Engineer: The target is a DUF1934 domain-containing protein from Brevibacillus: MQNVTIQLVITHTADRQTERTELRYPGRAANRENGWYFSYTEQVEGIGEVGTILKIALSEVTLLRQGKLQMKQVFAKGKSSECHYVSPHGRFRMETYTRMLRIEREEERPAAIRTQYQLWLDGQYLGEYELDVRIDWE

The starting nanobody, numbered sequentially, is: EVQLVESGGGLVQAGGSLRLSCAASGSIFSFLGMGWYRQAPGKQRVVVASILLSGSTYYSNSVKGRFTISRDNAKNTVYLQMNSLKPEDTAVYYCWLLKPILTFYWGQGTQVTVSS

Structure prediction before any mutation:
């Protein structure tokens, strides 16, 4: 297990305007047979601590939340994935379509991810997003 | 913290109209969209309408053509104009706000009752 800093930037573009959210978490990294696993704890206002795992495989990225918010969001170029988004307020059907996924590696370790995707919740289109993740080793 | 305060619910005859409001306050910088779900007694919450920062709107088939969602960005408020109301529109209407990384915040709800 190795300490890392995980920086996430979410970008949503609407009508020539771009909204960015930057988040930074201390985390731990582990290499496993099928990819790198990064664990960190989110602090979600009104809900509390949410344990989160970011799995980076060769051509697939998974964002898994566990606890009071539960979800498994899978990014793989050109593919749709479906899961349930579970919260204290209910259980909702979520769909993610991945338009683009790029994984950058340095010294055979993940350094950055960029993915562009579309979201639906209970059939309701929630827009297009870009997620940028940077792994700061050490 | 994020706070959502709904208002405008009440009792109305079938064929009538109501306008719901949802005012957002608190940690609402960088939100992505707002909208409405409703919950009838004994049922799950279901989508009604939403509006994204892009201006894109969504309506469930059961309300399309009768309901209109709009937004006043200066007040961080969304409105749901409900026309041609039917008894099956009777429910608690919940406002929601979406923040990045798939975090939904919910209001306490406002009762809409449509009598025949």
């Amino acid at each position: 297990m190795q300490n890392v800093t995980i920086q996430l930037v979410i970008t949503h573009t609407a009508d020539r305007q771009t909204e960015r959210t930057e988040l930074r978490y201390p985390g731990r990294a582990a290499n496993r047979e099928n990819g790198w696993y990064f664990s960190y704890t989110e602090q979600v206002e009104g809900i509390g601590e949410v344990g989160t795992i970011l799995k980076i495989a060769l051509s697939e990225v998974t964002l898994l939340r566990q606890g009071k918010l539960q979800m498994k969001q899978v990014f793989a170029k050109g593919k749709s994935s479906e899961c349930h988004y579970v919260s204290p307020h209910g259980r909702f059907r979520m769909e993610t379509y991945t338009r683009m996924l790029r994984i950058e590696r340095e010294e055979e370790r993940p350094a950055a991810i960029r993915t562009q995707y579309q979201l639906w919740l209970d059939g309701q289109y929630l827009g297009e997003y870009e997620l940028d993740v940077r792994i700061d080793w050490e | 913290e994020v706070q959502l305060v709904e208002s405008g619910g009440g009792l109305v005859q079938a064929g009538g109209s109501l306008r719901l409001s949802c005012a957002a306050s608190g940690s609402i910088f960088s939100f992505l969209g707002m909208g409405w779900y409703r919950q009838a007694p004994g049922k799950q919450r279901v989508v009604v309408a939403s509006i994204l920062l892009s201006g894109s709107t969504y309506y469930s088939n059961s309300v399309k053509g009768r309901f209109t969602i709009s937004r006043d960005n200066a007040k961080n408020t969304v409105y749901l104009q409900m026309n041609s109301l039917k008894p099956e529109d009777t429910a608690v209407y919940y406002c929601w706000l979406l923040k990045p990384i798939l975090t939904f915040y919910w209001g306490q709800g406002t009762q809409v009752t449509v009598s025949s």

Analyst: All structures and outcomes here are model-based predictions, untested by experiment.

Engineer: What does Ile101Lys do? This CDR3 isoleucine rests against target Ile10 and Leu23, and its backbone hydrogen-bonds to target Arg65.

Analyst: Predicted affinity is lower. Lysine forms a salt bridge with target Glu42 but leaves Ile10 and brings positive charge near Arg65, which loses its bond to the backbone of binder Leu102. Repulsion and lost packing probably outweigh the bridge.

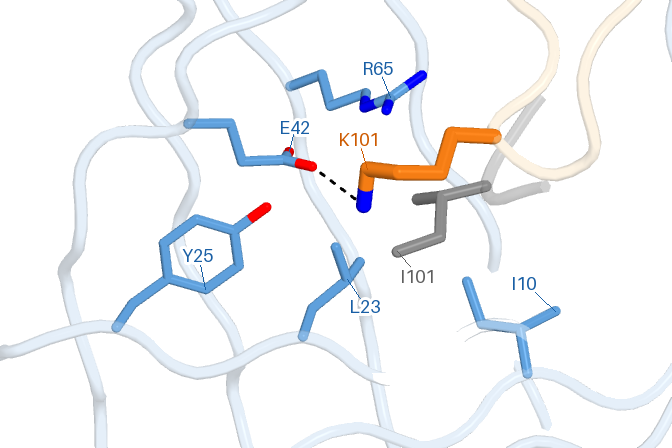
Ile101Lys near target Ile10, Leu23, Glu42 and Arg65, with the old side chain gray, the new one orange and target residues blue. In every panel, a dashed line is a polar contact in that particular model; the text counts only contacts that most of the models share.

Engineer: And Lys99Arg, Pro100Arg and Ile101Val together? Binder Lys99 grazes target Glu45, Pro100 lies against target Thr21, and Ile101 is as before.

Analyst: The combination is predicted to destabilize the complex. Arg99 pairs with target Glu45 and Arg100 hydrogen-bonds to target Gln17 and Tyr129, but the backbone at 101 and 102 releases target Arg65. That loss may matter, though no substitution is isolated.

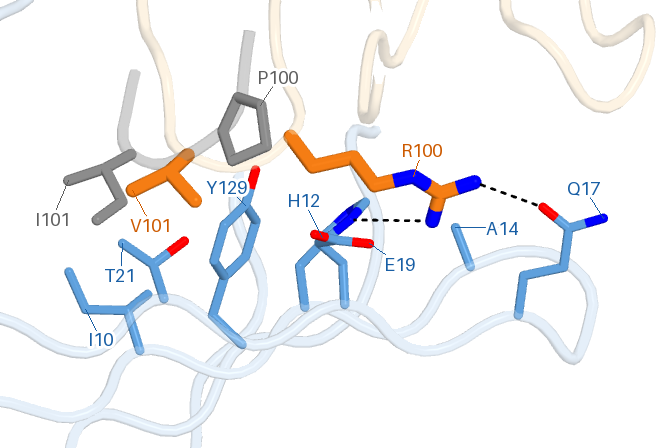
Pro100Arg and Ile101Val near target Ile10, Gln17 and Tyr129, with the old binder laid onto the new pose.

Engineer: What about Tyr58Ser in CDR2, where the ring covers target Gly123 and Gln124?

Analyst: Predicted affinity is much lower. Serine only skims target Gln124 and Tyr125, so the broad ring seems to supply packing that a small side chain cannot.

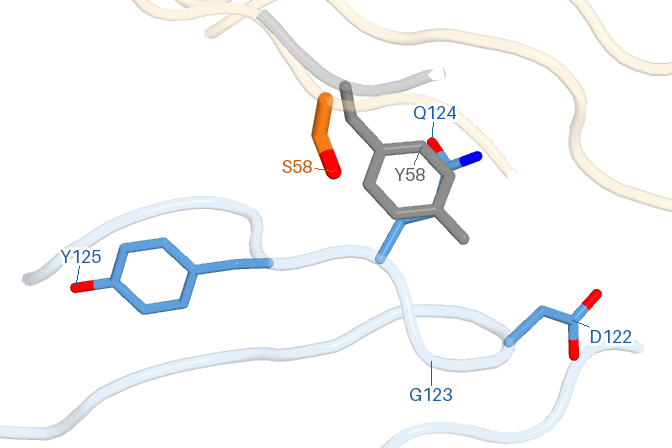
Tyr58Ser beside target Gly123, Gln124 and Tyr125.

Engineer: Take Leu52Thr, Pro100His and Ile101Asn. CDR2's Leu52 leans on target Leu126, while the others touch target Thr21, Ile10 and Leu23.

Analyst: This mutant has lower predicted affinity. His100 takes over target Ile10 and Leu23, Asn101 keeps only its backbone bond, and Thr52 hardly reaches target Leu126. Replacing hydrophobic side chains with polar ones is a plausible shared cause.

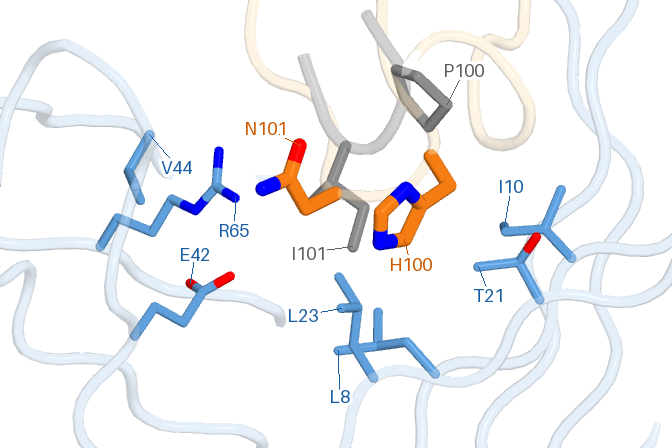
Ile101Asn and Pro100His near target Ile10, Leu23 and Arg65.

Engineer: How do Leu52Ile, Tyr58Leu and Leu102Val fare? Leu52 and Tyr58 have the contacts just described, and CDR3's Leu102 nestles among target Met71, Tyr85, Met94 and Leu119.

Analyst: Together they are predicted to destabilize the complex. Ile52 shifts to target His12 and Ala14, and Leu58 to target Tyr125 and Leu126. Val102 loses target Leu119 and a backbone bond to target Tyr85. It may underfill the pocket, but any of the three could be responsible.

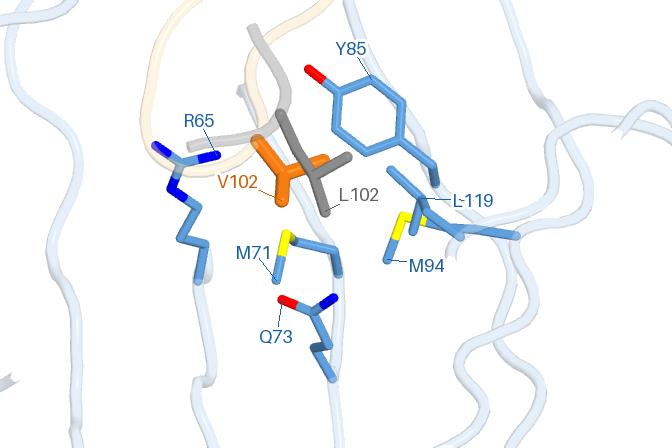
Leu102Val among target Met71, Tyr85, Met94 and Leu119.

Engineer: What happens with Phe104Lys? This CDR3 ring sits against target Tyr85 and Leu121.

Analyst: Predicted affinity is far lower, and the mutant has no reliable modelled placement. Its contacts are therefore unknown, but burying a charge in this hydrophobic patch would probably be costly.

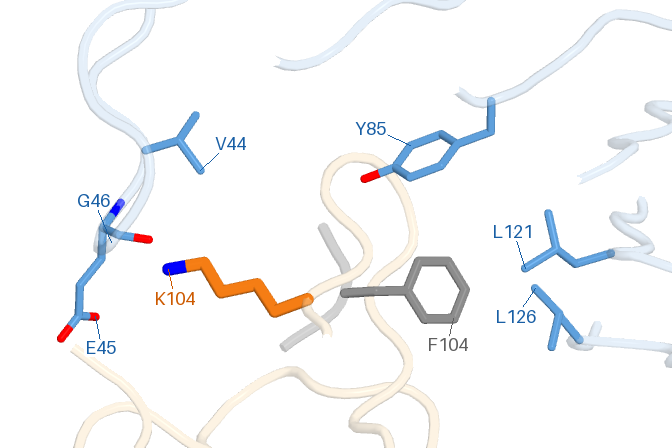
Phe104Lys near target Tyr85 and Leu121, with the mutant laid onto the parent's pose.

Engineer: And Ser54Gly, where the CDR2 serine touches target Ala14?

Analyst: Predicted affinity is higher, so this becomes the parent sequence. Glycine itself makes little contact, but the backbones of binder Gly55 and Ser56 now hydrogen-bond to target Asp15. Its flexibility likely lets the loop turn toward that acid.

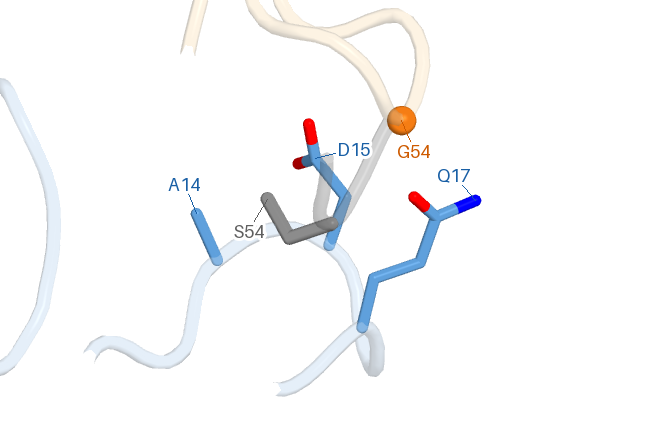
Ser54Gly beside target Ala14, Asp15 and Gln17.

Engineer: On that parent, consider Ser30Arg, Ser50Gly and Tyr58Leu. CDR1's Ser30 hydrogen-bonds to target Glu19, CDR2's Ser50 to target Gln124, and Tyr58 still covers target Gly123 and Gln124.

Analyst: They are predicted to destabilize the complex greatly. Arg30 gains a salt bridge with Glu19, but Gly50 makes no lasting contact, Leu58 misses Gly123, and framework Tyr37 loses its bonds to target Asp122 and Gln124. The dismantled network around Gln124 is the likely cost.

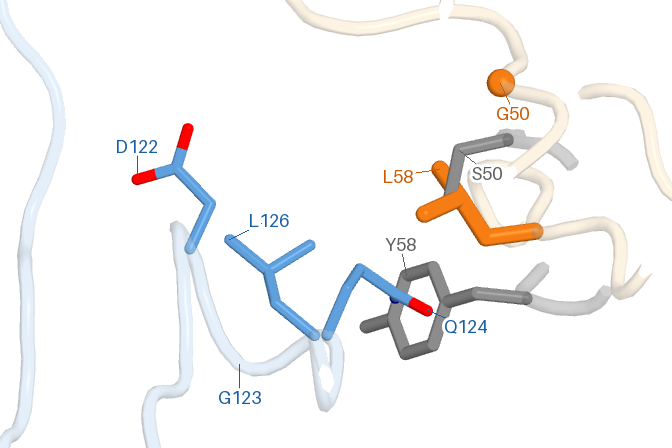
Tyr58Leu and Ser50Gly near target Asp122, Gly123 and Gln124.

Engineer: Does Ile101Lys behave differently in this parent, where the isoleucine mainly contributes its backbone bond to target Arg65?

Analyst: Predicted affinity is again lower. Lysine reaches target Glu42 and now Tyr25 too, yet it still approaches Arg65, and binder Leu102 again loses its bond there. The repetition supports charge repulsion as the reason.

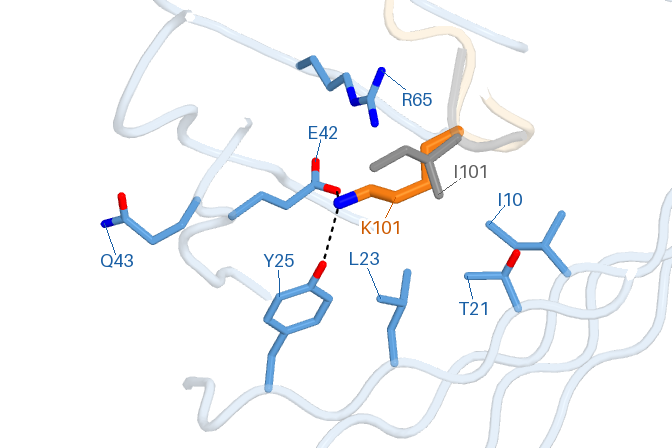
Ile101Lys near target Tyr25, Glu42 and Arg65.

Engineer: What of Leu32Ile, Leu53Ile and Leu98Glu? CDR1's Leu32 contacts target His12, CDR2's Leu53 brushes target Gln17, and CDR3's Leu98 meets target Leu126.

Analyst: Predicted affinity is much lower, and the nanobody docks differently. Ile32 moves to target Leu121 and Leu126, Ile53 to target Gln124, and Glu98 bonds to target Tyr85. An acid facing Leu126 may disfavor the original pose, though that substitution is not isolated.

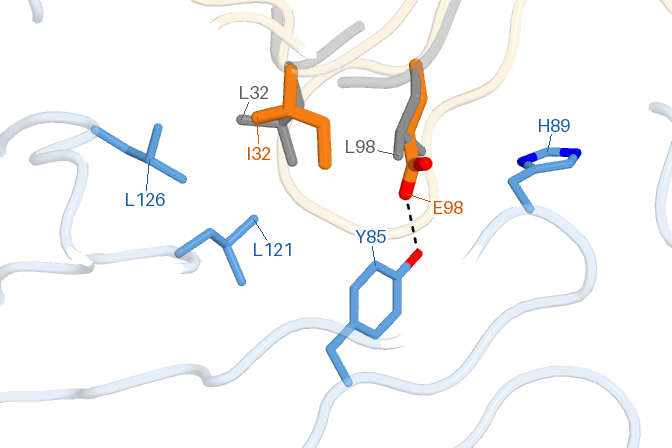
Leu32Ile and Leu98Glu near target Tyr85, Leu121 and Leu126, with the old binder laid onto the new pose.

Engineer: How about Thr103Trp, where the CDR3 threonine touches target Val44?

Analyst: It is predicted to destabilize the complex. Tryptophan spreads across target Glu42, Gln43 and Val44, while binder Lys99 and Tyr105 lose a salt bridge and a hydrogen bond to target Glu45. Its bulk probably disturbs those neighbors.

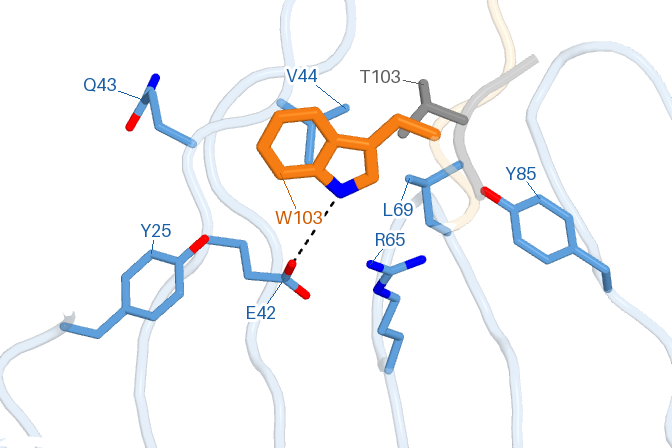
Thr103Trp beside target Glu42, Gln43 and Val44.

Engineer: And Leu52Thr alone, replacing the leucine that leans on target Leu126?

Analyst: Predicted affinity is far lower. Threonine only grazes target Ala14, Asp15 and Tyr125. Isoleucine also left Leu126 in an earlier mutant, suggesting that leucine's shape matters as well as its hydrophobicity.

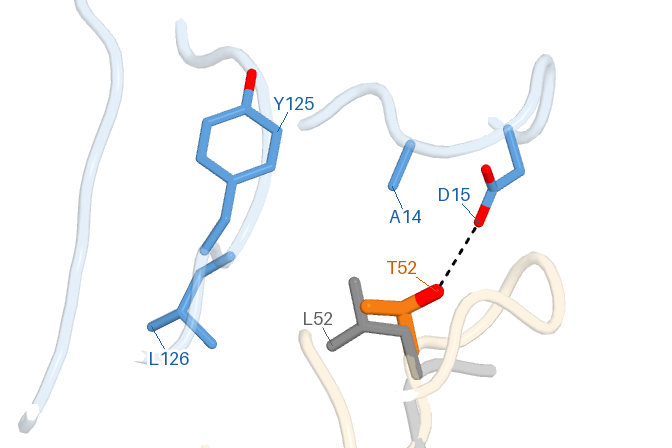
Leu52Thr near target Ala14, Asp15, Tyr125 and Leu126.

Engineer: What does Ser50Leu do to the serine's hydrogen bond with target Gln124?

Analyst: The substitution is predicted to destabilize the complex severely. Leucine touches Gln124 without bonding to it, binder Tyr37 and Val47 lose their hold on it, and Tyr58 leaves target Gly123. Taken with the glycine mutant, this suggests the site needs a small hydrogen-bonding side chain.

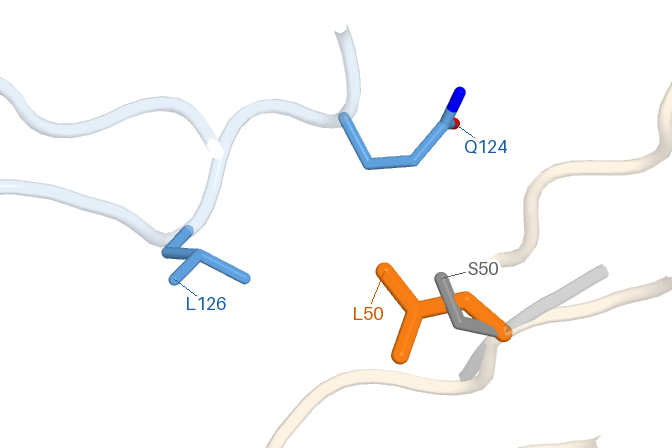
Ser50Leu beside target Gln124 and Leu126.

Engineer: And Gly55Leu, at the CDR2 glycine whose backbone bonds to target Asp15?

Analyst: Predicted affinity is lower. The bond disappears and leucine offers little contact in return. The turn may need a backbone shape that glycine adopts more easily.

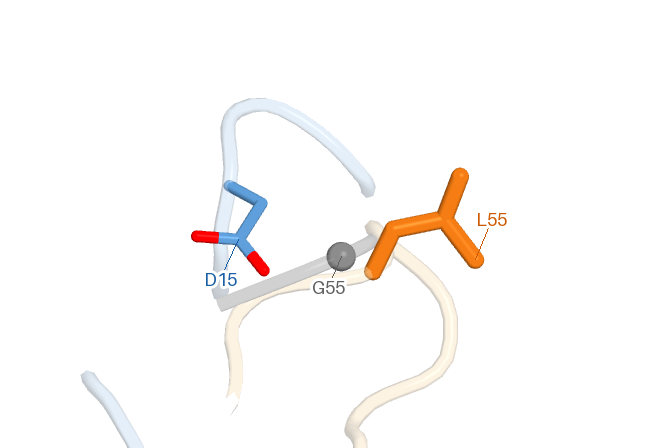
Gly55Leu beside target Asp15.

Engineer: What about Thr103Val, again at the threonine against target Val44?

Analyst: This is predicted to stabilize the complex, and it joins Ser54Gly in the parent sequence. Valine keeps Val44 and adds target Leu69. Exchanging a hydroxyl for a methyl likely suits these hydrophobic neighbors without tryptophan's bulk.

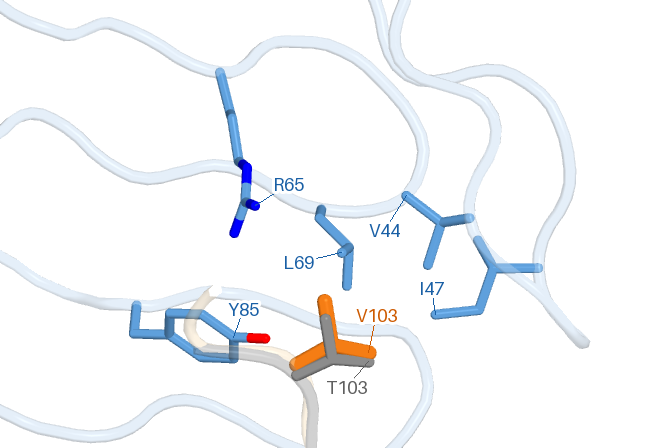
Thr103Val near target Val44 and Leu69.

Engineer: Now take Leu32Ile, Leu102Phe and Phe104Ile. In this parent, Leu32 touches target His12 and Tyr129, Leu102 target Met71, Leu119 and Tyr129, and Phe104 target Tyr85 and Leu121.

Analyst: Predicted affinity is higher, and all three are carried forward. Ile32 keeps the same partners. Phe102 fits among target Tyr85, Met94, Leu119 and Leu121, while Ile104 rests on Tyr85 and takes over the backbone bond to it from position 102. Moving the ring may fill the pocket better, but no single substitution can be credited.

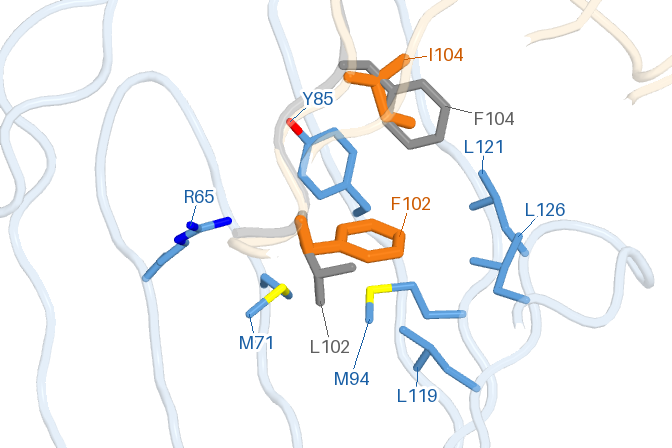
Leu102Phe and Phe104Ile among target Tyr85, Met94, Leu119 and Leu121.

Engineer: Which design is best overall?

Analyst: The one with Leu32Ile, Ser54Gly, Leu102Phe, Thr103Val and Phe104Ile. Its predicted affinity is much higher than the starting design's, and its interface is modelled with confidence.

Its sequence is: EVQLVESGGGLVQAGGSLRLSCAASGSIFSFIGMGWYRQAPGKQRVVVASILLGGSTYYSNSVKGRFTISRDNAKNTVYLQMNSLKPEDTAVYYCWLLKPIFVIYWGQGTQVTVSS

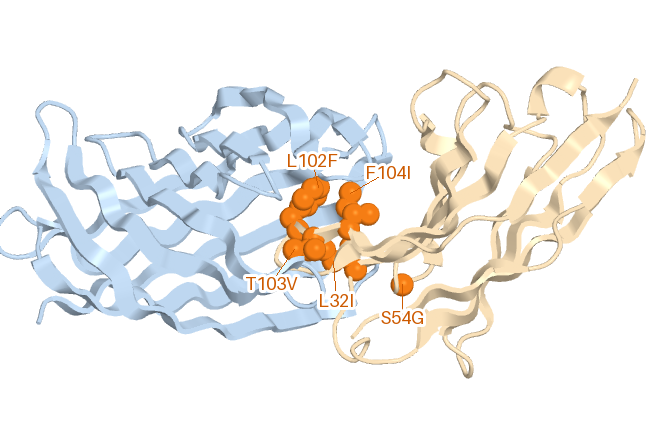
The final complex, with the target pale blue, the binder pale orange and side chains that differ from the start as orange spheres.

Engineer: So what does this target want from a binder?

Analyst: The predictions favor a hydrophobic CDR3: isoleucine at 101 by target Ile10, a large nonpolar residue at 102 among target Tyr85, Met94, Leu119 and Leu121, compact valine at 103, and a nonpolar residue at 104. Its backbone should stay bonded to target Arg65 and Tyr85.

In CDR2, they favor Leu52 against target Leu126, Tyr58 over target Gly123 and Gln124, and Ser50 bonding to Gln124 alongside framework Tyr37. Glycines at 54 and 55 appear to help the loop engage target Asp15.

They disfavor lysine at 101 or 104, bulk at 50, 55 or 103, small polar residues at 52 or 58, and possibly an acid at 98. New salt bridges do not appear to repay lost packing and hydrogen bonds.